Sequence changes at the interface between a nanobody and a DUF2258 domain-containing protein

The target is a DUF2258 domain-containing protein from the TACK group of archaea, and the binder is a nanobody, a single antibody domain of 115 residues. The structures and the effects on binding described here are all computed; no experiment has tested any of them.

Target sequence: MPVQRFSLSLTCKGAIFKAKRWFYATFYSRASDNVKELNKKAWAEFSRKIIEQVNSRGAADKPARLAIEYEVGPNQEFKPISAHVEVFEMKSIDSFKVPAPGVEPEEKAKLTAELEALIRKAKESGLSLEELLKQLRTS

Starting nanobody sequence: EVQLVESGGGLVQTGDSLRLSCAASGSISDVDESAWFRQAPGKQRELVARVDFDDDKSYADFAKVRFTISRDTAKQTVYLQMSSLRPEDTAVYYCAVDGSANPYWGQGTQVTVSS

Predicted structure:
Amino acid sequence: MPVQRFSLSLTCKGAIFKAKRWFYATFYSRASDNVKELNKKAWAEFSRKIIEQVNSRGAADKPARLAIEYEVGPNQEFKPISAHVEVFEMKSIDSFKVPAPGVEPEEKAKLTAELEALIRKAKESGLSLEELLKQLRTS
Amino acid sequence: EVQLVESGGGLVQTGDSLRLSCAASGSISDVDESAWFRQAPGKQRELVARVDFDDDKSYADFAKVRFTISRDTAKQTVYLQMSSLRPEDTAVYYCAVDGSANPYWGQGTQVTVSS
Repeated sequence: MPVQRFSLSLTCKGAIFKAKRWFYATFYSRASDNVKELNKKAWAEFSRKIIEQVNSRGAADKPARLAIEYEVGPNQEFKPISAHVEVFEMKSIDSFKVPAPGVEPEEKAKLTAELEALIRKAKESGLSLEELLKQLRTS
Repeated sequence: EVQLVESGGGLVQTGDSLRLSCAASGSISDVDESAWFRQAPGKQRELVARVDFDDDKSYADFAKVRFTISRDTAKQTVYLQMSSLRPEDTAVYYCAVDGSANPYWGQGTQVTVSS
């Protein structure tokens, strides 16, 4: 029994859209006129049922992967059997930074830049860095 | 390879509007779906809006009235027009495009809504 598998989609509606493109390419564009309309009706009823089930499960907005089990009739009729809908959730399970070799942490770099600016201002004003440090220690 | 670049985020006040843009740096063939997601600190990433190749659009409940997704296929750009912004809309907004085996994701743009 044939099974068509589709790649992961951003949403369940996106997964159904991928299957729709496959359906039209396989069972509509190449079918005879009377068979293509029969196939279109079969797809519409099947996809509507998939959408209803997805909505009832609150899954419509979730990433999903779809697989369709089907048969092909003697006149190239599309005969859907089932849809397997895998629903996913994106969760952040960790978050951390890895500095490049020799790169200082951003916080330290900001503090260092601010300190250098203060030192530059002190030199321009004729102030002693040693005197400023003494004042901070006694305050 | 193809990179998605979000822009248009920033700091705004309650009631303000913003338009987010997501541009592809290269050619993406066979785009099935484009979408905006958002993630606030300590929360899971959630769908905001999606649009497929046939221009069928869907929105999360919180976005249905206030946000509009659109696309310009000639520019390979997806937009999110956000209106009547609220503090709870504060998040990093991510663009995603499904045009291959795995979706492409942007790096995100911060939207901050002050009260």

Residues are numbered sequentially along each chain, not by an antibody numbering scheme. The site on the target combines a greasy patch, built around L10 and M90 with F17 nearby, and a strongly basic helical stretch carrying K13, K18, K20 and R21. The starting nanobody faces it with many acids. In CDR1, D32 pairs with target R21, and E33 hydrogen-bonds to T11 and to the backbone of G14. In CDR2, D54 pairs with K20, while D52 and F53 lie against F17, R50 rests on T11 and K13, and S58 hydrogen-bonds to K13. In CDR3, D98 pairs with K18, and A96 and P103 contact L10. Framework residues F37, Q44, R45, L47 and W105 complete the contact surface. Each variant below is compared with the best design so far.

1. The first variant carries S58L. S58 is a small polar residue in CDR2 of the nanobody, hydrogen-bonded to target K13. What happens to binding with S58L is that it goes up, according to the prediction, and the replacement is carried forward. L58 gives up the hydrogen bond and instead lies against K13, A60 and D61. The larger nonpolar side chain probably gains by covering more of the target surface. Nearby, the hydrogen bonds of binder E33 shift from the backbone of G14 to the backbones of L10 and T11.

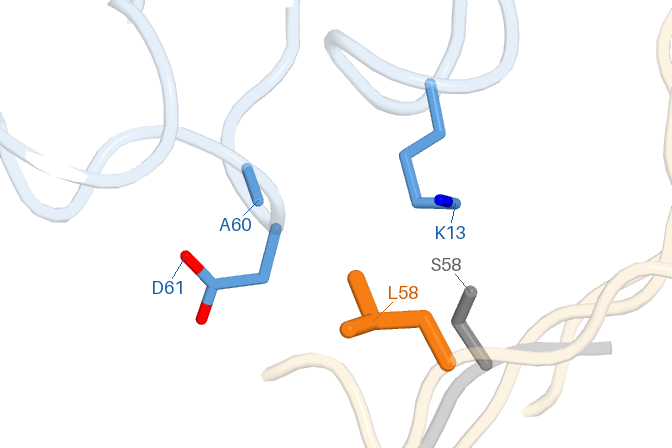
Close-up of S58L with target residues K13, A60 and D61; the old side chain is gray, the new one orange and the target's residues blue. These views use one predicted model apiece and draw its polar contacts as dashes; some don't hold up in repeat predictions, and the text doesn't count them.

2. The next variant carries D30N, in CDR1. The backbone of D30 hydrogen-bonds to target R21, and its side chain has no listed contact of its own. Our model suggests that D30N does not affect recognition of the target, so D30 stays in the best design so far. N30 keeps the same backbone hydrogen bond. Since that contact does not depend on the side chain, exchanging an acid for its neutral counterpart plausibly changes little here.

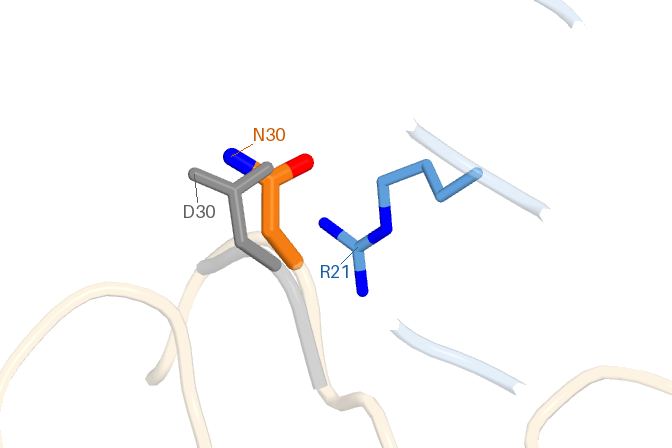
Close-up of D30N with target residue R21.

3. D54Q replaces an acid in CDR2. D54 lies against target F17 and forms a salt bridge with K20. D54Q in the binder is expected to lower affinity for the target, and by a large margin; D54 is retained. The model finds no placement of this variant that it trusts, so no new contacts can be read. Glutamine is polar but uncharged, and the likely cost is the salt bridge to the lysine.

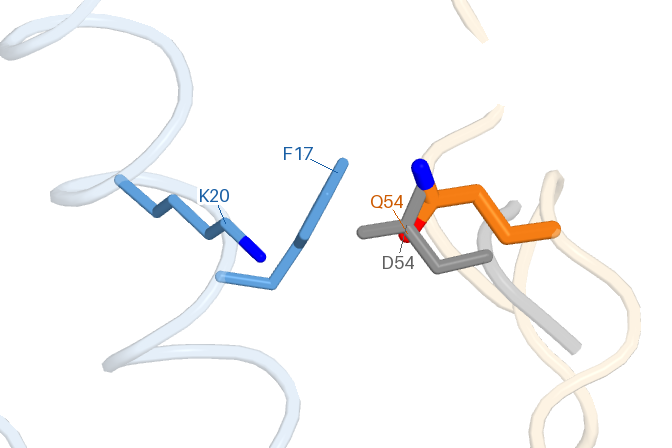
Close-up of D54Q with target residues F17 and K20.

4. D52N makes a similar exchange two positions earlier in CDR2, where D52 packs against target F17. For the variant D52N, the predicted affinity shows a large loss, and D52 is kept. The complex again lacks a reliable modelled arrangement. Asparagine is nearly the same size as aspartate, so bulk is an unlikely cause. The missing negative charge, close to a basic stretch of the target, is a possible one, although the listed contact with F17 does not itself explain the result.

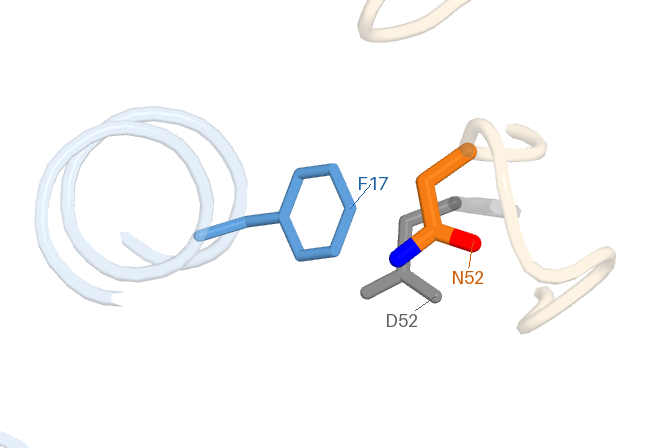
Close-up of D52N with target residue F17.

5. E33V turns to CDR1. In the best design so far, E33 hydrogen-bonds to T11 and to the backbones of L10 and T11, and it also packs against L10, T11 and G14 of the target. What happens to binding with E33V is that it goes down steeply in the prediction, and E33 remains. The model cannot place the variant with confidence. Valine cannot form side-chain hydrogen bonds, which probably leaves the polar groups of the target loop without partners.

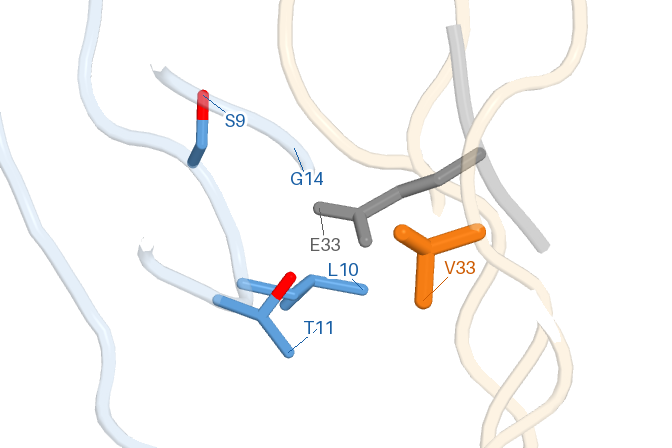
Close-up of E33V with target residues S9, L10, T11 and G14.

6. A96L enlarges a small CDR3 residue. A96 of the nanobody sits against target L10. Our model suggests that A96L strongly hinders recognition of the target, and A96 is kept. No dependable pose emerges. Leucine suits a greasy neighbour in polarity, so size is the likelier problem: the space beside L10 may be too tight for the longer side chain.

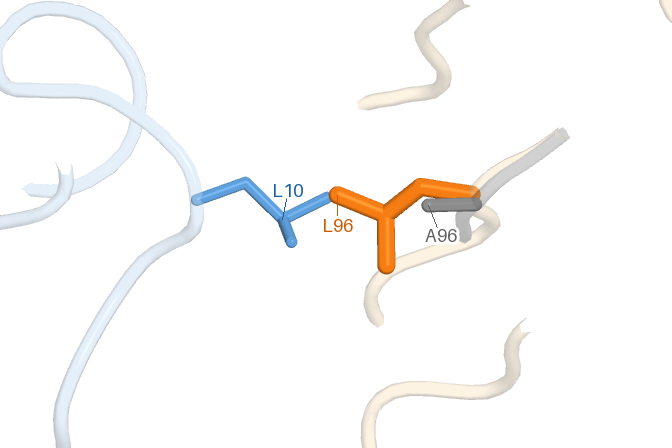
Close-up of A96L with target residue L10, the variant laid onto the earlier design's pose.

7. The next variant combines E33S+L58W+S100N. E33 makes the hydrogen bonds to the L10–T11 loop described above, L58 covers K13, A60 and D61, and S100, in CDR3, only grazes target S7 and R21. E33S+L58W+S100N in the binder is expected to lower affinity for the target greatly, and none of the three is carried forward. The modelled complex is again too uncertain to yield contacts. Serine is shorter than glutamate and uncharged, which may weaken the hold on the loop, but the three effects cannot be separated.

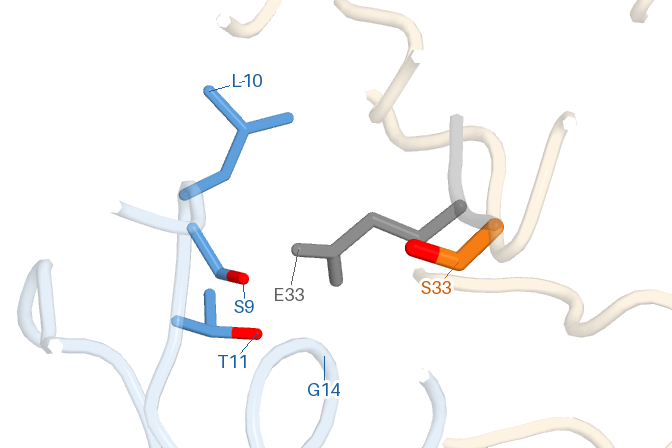
Close-up of E33S with target residues S9, L10, T11 and G14.

8. D52A returns to the CDR2 acid that packs against target F17, this time removing most of its side chain. For the variant D52A, a large loss of predicted affinity follows, and D52 stays. A52 has no lasting contact with the target. Elsewhere, E33 no longer packs on T11 and G14, D54 leaves F17, and framework residues Q44 and R45 pick up contacts with E89 and M90. As with D52N, the negative charge disappears, so a need for an acid here is a reasonable inference.

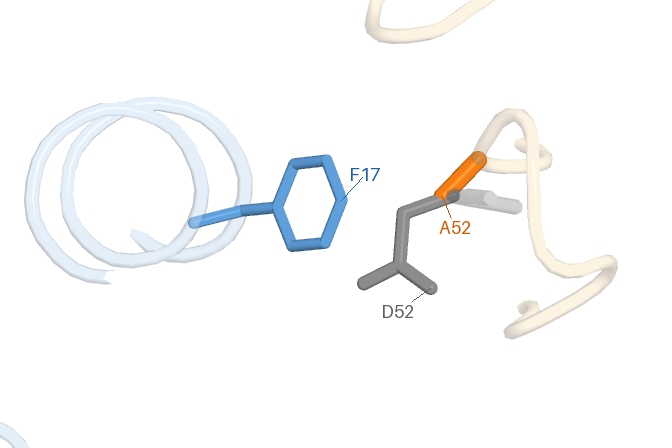
Close-up of D52A with target residue F17.

9. F53G strips the aromatic side chain from a CDR2 residue that packs against target F17. What happens to binding with F53G is that it goes up in the prediction, and G53 joins L58 in the best design so far. G53 makes only marginal contact with F17, and E33 gives up its hydrogen bonds to the backbones of L10 and T11. In return, D30 forms a salt bridge with R21. This new charge pairing may account for part of the predicted gain, though the contacts do not fully explain it.

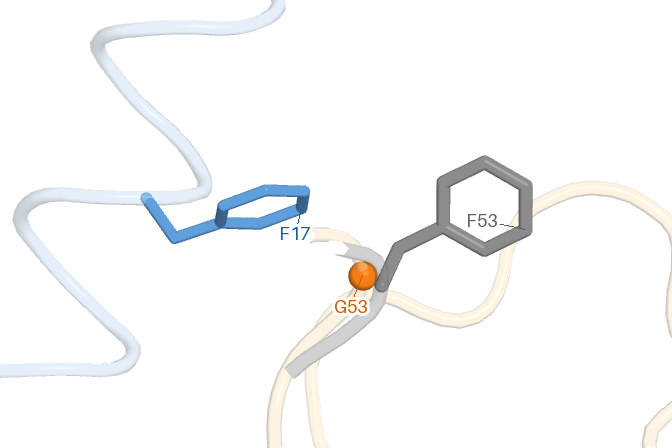
Close-up of F53G with target residue F17.

10. D30N+D32G+D98L removes three acids at once. D30 and D32 both pair with target R21, D32 also packs on F17 and K18, and D98 pairs with K18 while touching L10. Our model suggests that D30N+D32G+D98L severely hinders recognition of the target, and all three acids are kept. N30 has no stable contact, G32 only brushes F17, and L98 packs on S9, L10 and K18. The added greasy contact probably cannot repay the lost salt bridges, but the variant does not show which loss matters most.

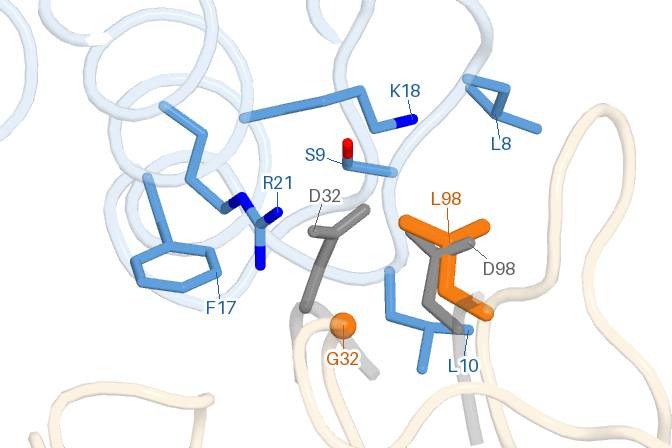
Close-up of D98L and D32G with target residues L8, S9, L10, F17, K18 and R21.

11. D32Y+G99A+P103L changes CDR1 and CDR3 together. D32 packs on F17 and K18 and pairs with R21, G99 has no steady contact, and P103 makes slight contact with target L8 and L10. D32Y+G99A+P103L in the binder is expected to raise affinity for the target, and all three replacements are carried forward. Y32 lies against F17, K18 and R21, L103 packs more firmly on L10, and A99 still touches nothing steadily. Broader aromatic and nonpolar contact is a likely contributor, while D30 still supplies an acid for R21. No single replacement can be credited.

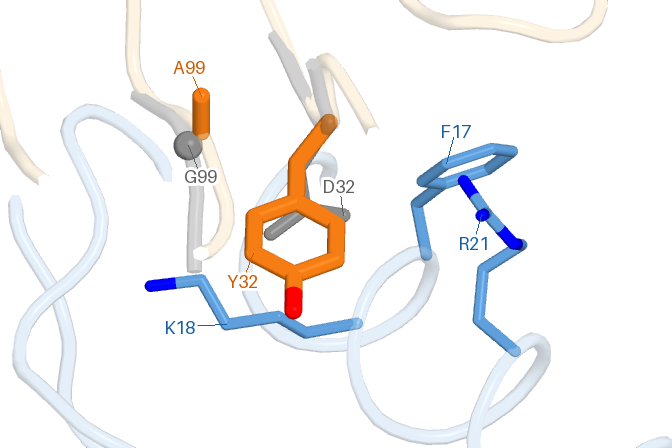
Close-up of D32Y and G99A with target residues F17, K18 and R21.

12. Y32F removes only the hydroxyl group from the new CDR1 tyrosine, which packs on target F17, K18 and R21. For the variant Y32F, predicted affinity is at parity, and Y32 stays in place. F32 packs on the same three residues. The aromatic ring therefore appears to supply most of what this side chain contributes, with the hydroxyl adding little.

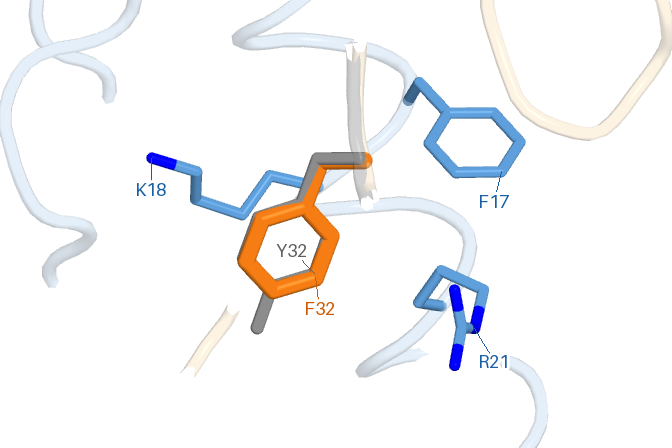
Close-up of Y32F with target residues F17, K18 and R21.

13. G53F+D54Y+A96F places three aromatic residues in CDR2 and CDR3. G53 scarcely meets target F17, D54 packs on F17 and pairs with K20, and A96 rests on L10. What happens to binding with G53F+D54Y+A96F is that it goes down sharply in the prediction, so G53, D54 and A96 are retained. The model offers no credible arrangement. Loss of the acid at 54 and added bulk at 96 are both plausible causes, but they cannot be told apart here.

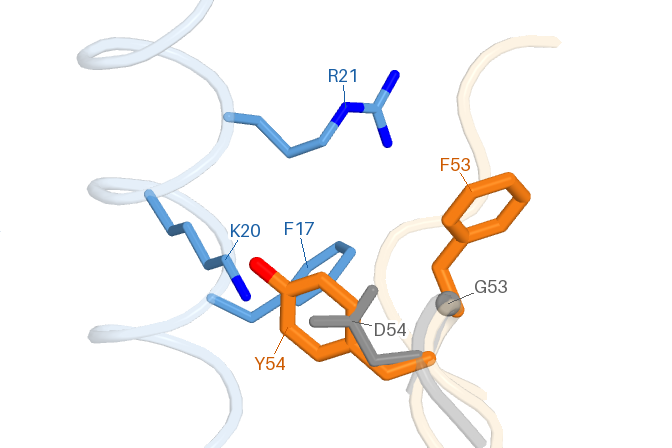
Close-up of D54Y and G53F with target residues F17, K20 and R21, the variant laid onto the earlier design's pose.

14. R50G+G53M+D98V spans the same two loops. R50 packs on target T11 and K13, G53 lies at the margin of F17, and D98 touches L10 and pairs with K18. Our model suggests that R50G+G53M+D98V greatly hinders recognition of the target, and the best design so far is unchanged. The variant has no trustworthy modelled pose. Valine cannot replace the charge that D98 offers K18, which is one likely cost among three inseparable changes.

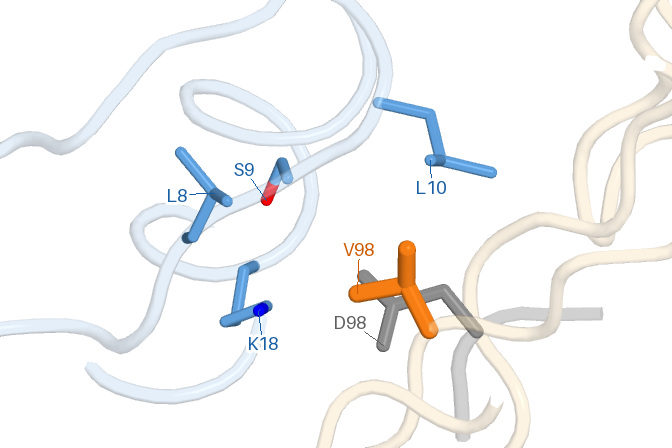
Close-up of D98V with target residues L8, S9, L10 and K18.

15. Y32D+L58S+L103I restores the starting residues at 32 and 58 and reshapes the side chain at 103. Y32 packs on F17, K18 and R21, L58 on K13, A60 and D61, and L103 on L10. Y32D+L58S+L103I in the binder is expected to leave affinity for the target intact, and none of it is carried forward. D32 pairs with R21 again as D30 lets go, S58 hydrogen-bonds to K13, and I103 packs on L8 and L10. One set of contacts seems to stand in for the other.

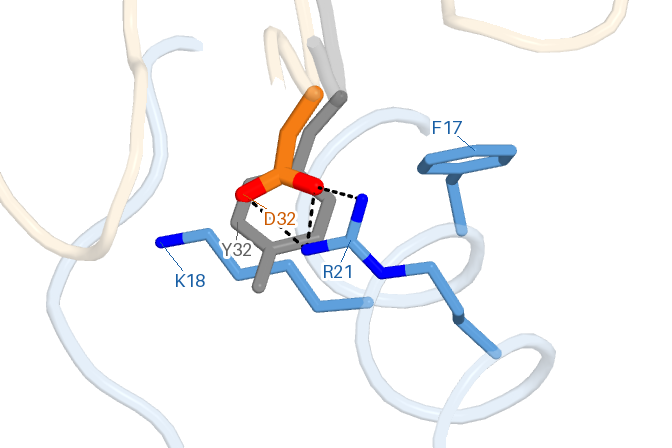
Close-up of Y32D with target residues F17, K18 and R21.

16. I28L+L58S+S100N touches all three CDRs. I28 and S100 have no steady target contact, while L58 packs on K13, A60 and D61. For the variant I28L+L58S+S100N, the result is parity in predicted affinity, and the best design so far stands. S58 hydrogen-bonds to K13 and packs on it, and L28 and N100 remain without steady contacts. D56 loses a salt bridge with K13, while L103 adds a contact with L8. Gains and losses may offset one another, so the advantage of leucine at 58 seems to depend on its surroundings.

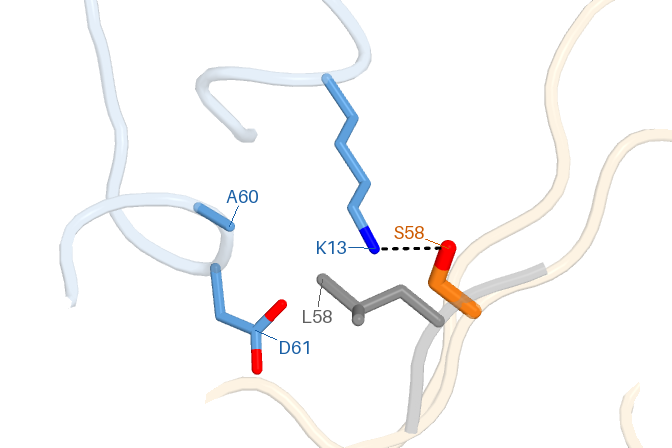
Close-up of L58S with target residues K13, A60 and D61.

The overall best design is therefore the one reached with D32Y+G99A+P103L, which also carries S58L and F53G. Its predicted affinity is far better than that of the starting nanobody, and its modelled interface is confident.

Final nanobody sequence: EVQLVESGGGLVQTGDSLRLSCAASGSISDVYESAWFRQAPGKQRELVARVDGDDDKLYADFAKVRFTISRDTAKQTVYLQMSSLRPEDTAVYYCAVDASANLYWGQGTQVTVSS

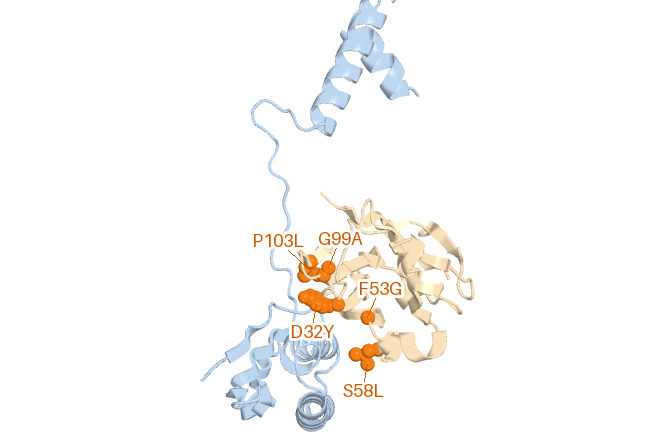
The whole final complex, with the target in pale blue, the binder in pale orange and the side chains that differ from the start as orange spheres.

What this target wants, as far as the predictions show, is a set of well-placed acids around a close-fitting nonpolar centre. The predictions favor keeping aspartate at 52 and 54: neutral replacements at either position, made alone, bring large predicted losses. D54 has a clear partner in K20, whereas the reason for D52 is less certain. Glutamate at 33 is favored for its hydrogen bonds to the T11 loop. D98, the partner of K18, also looks worth keeping, although it changes only in company, as does R50.

Nonpolar contact helps where there is room. Alanine at 96 is favored beside L10, since leucine alone is predicted to be costly there. Position 103 accepts leucine or isoleucine, with no separate measure of either. At 32, an aromatic ring works with or without its hydroxyl, and aspartate appears workable in a combined variant. Leucine at 58 is predicted to help the starting design, yet serine matches it in two later combinations, so that preference is conditional. Glycine at 53 is favored over phenylalanine in the one direct comparison.

The main things to avoid are stripping acids that face the basic helical stretch and forcing bulk against L10. D30 is more forgiving: asparagine is tolerated there before the salt bridge to R21 appears, but its replacement alone is untested afterward.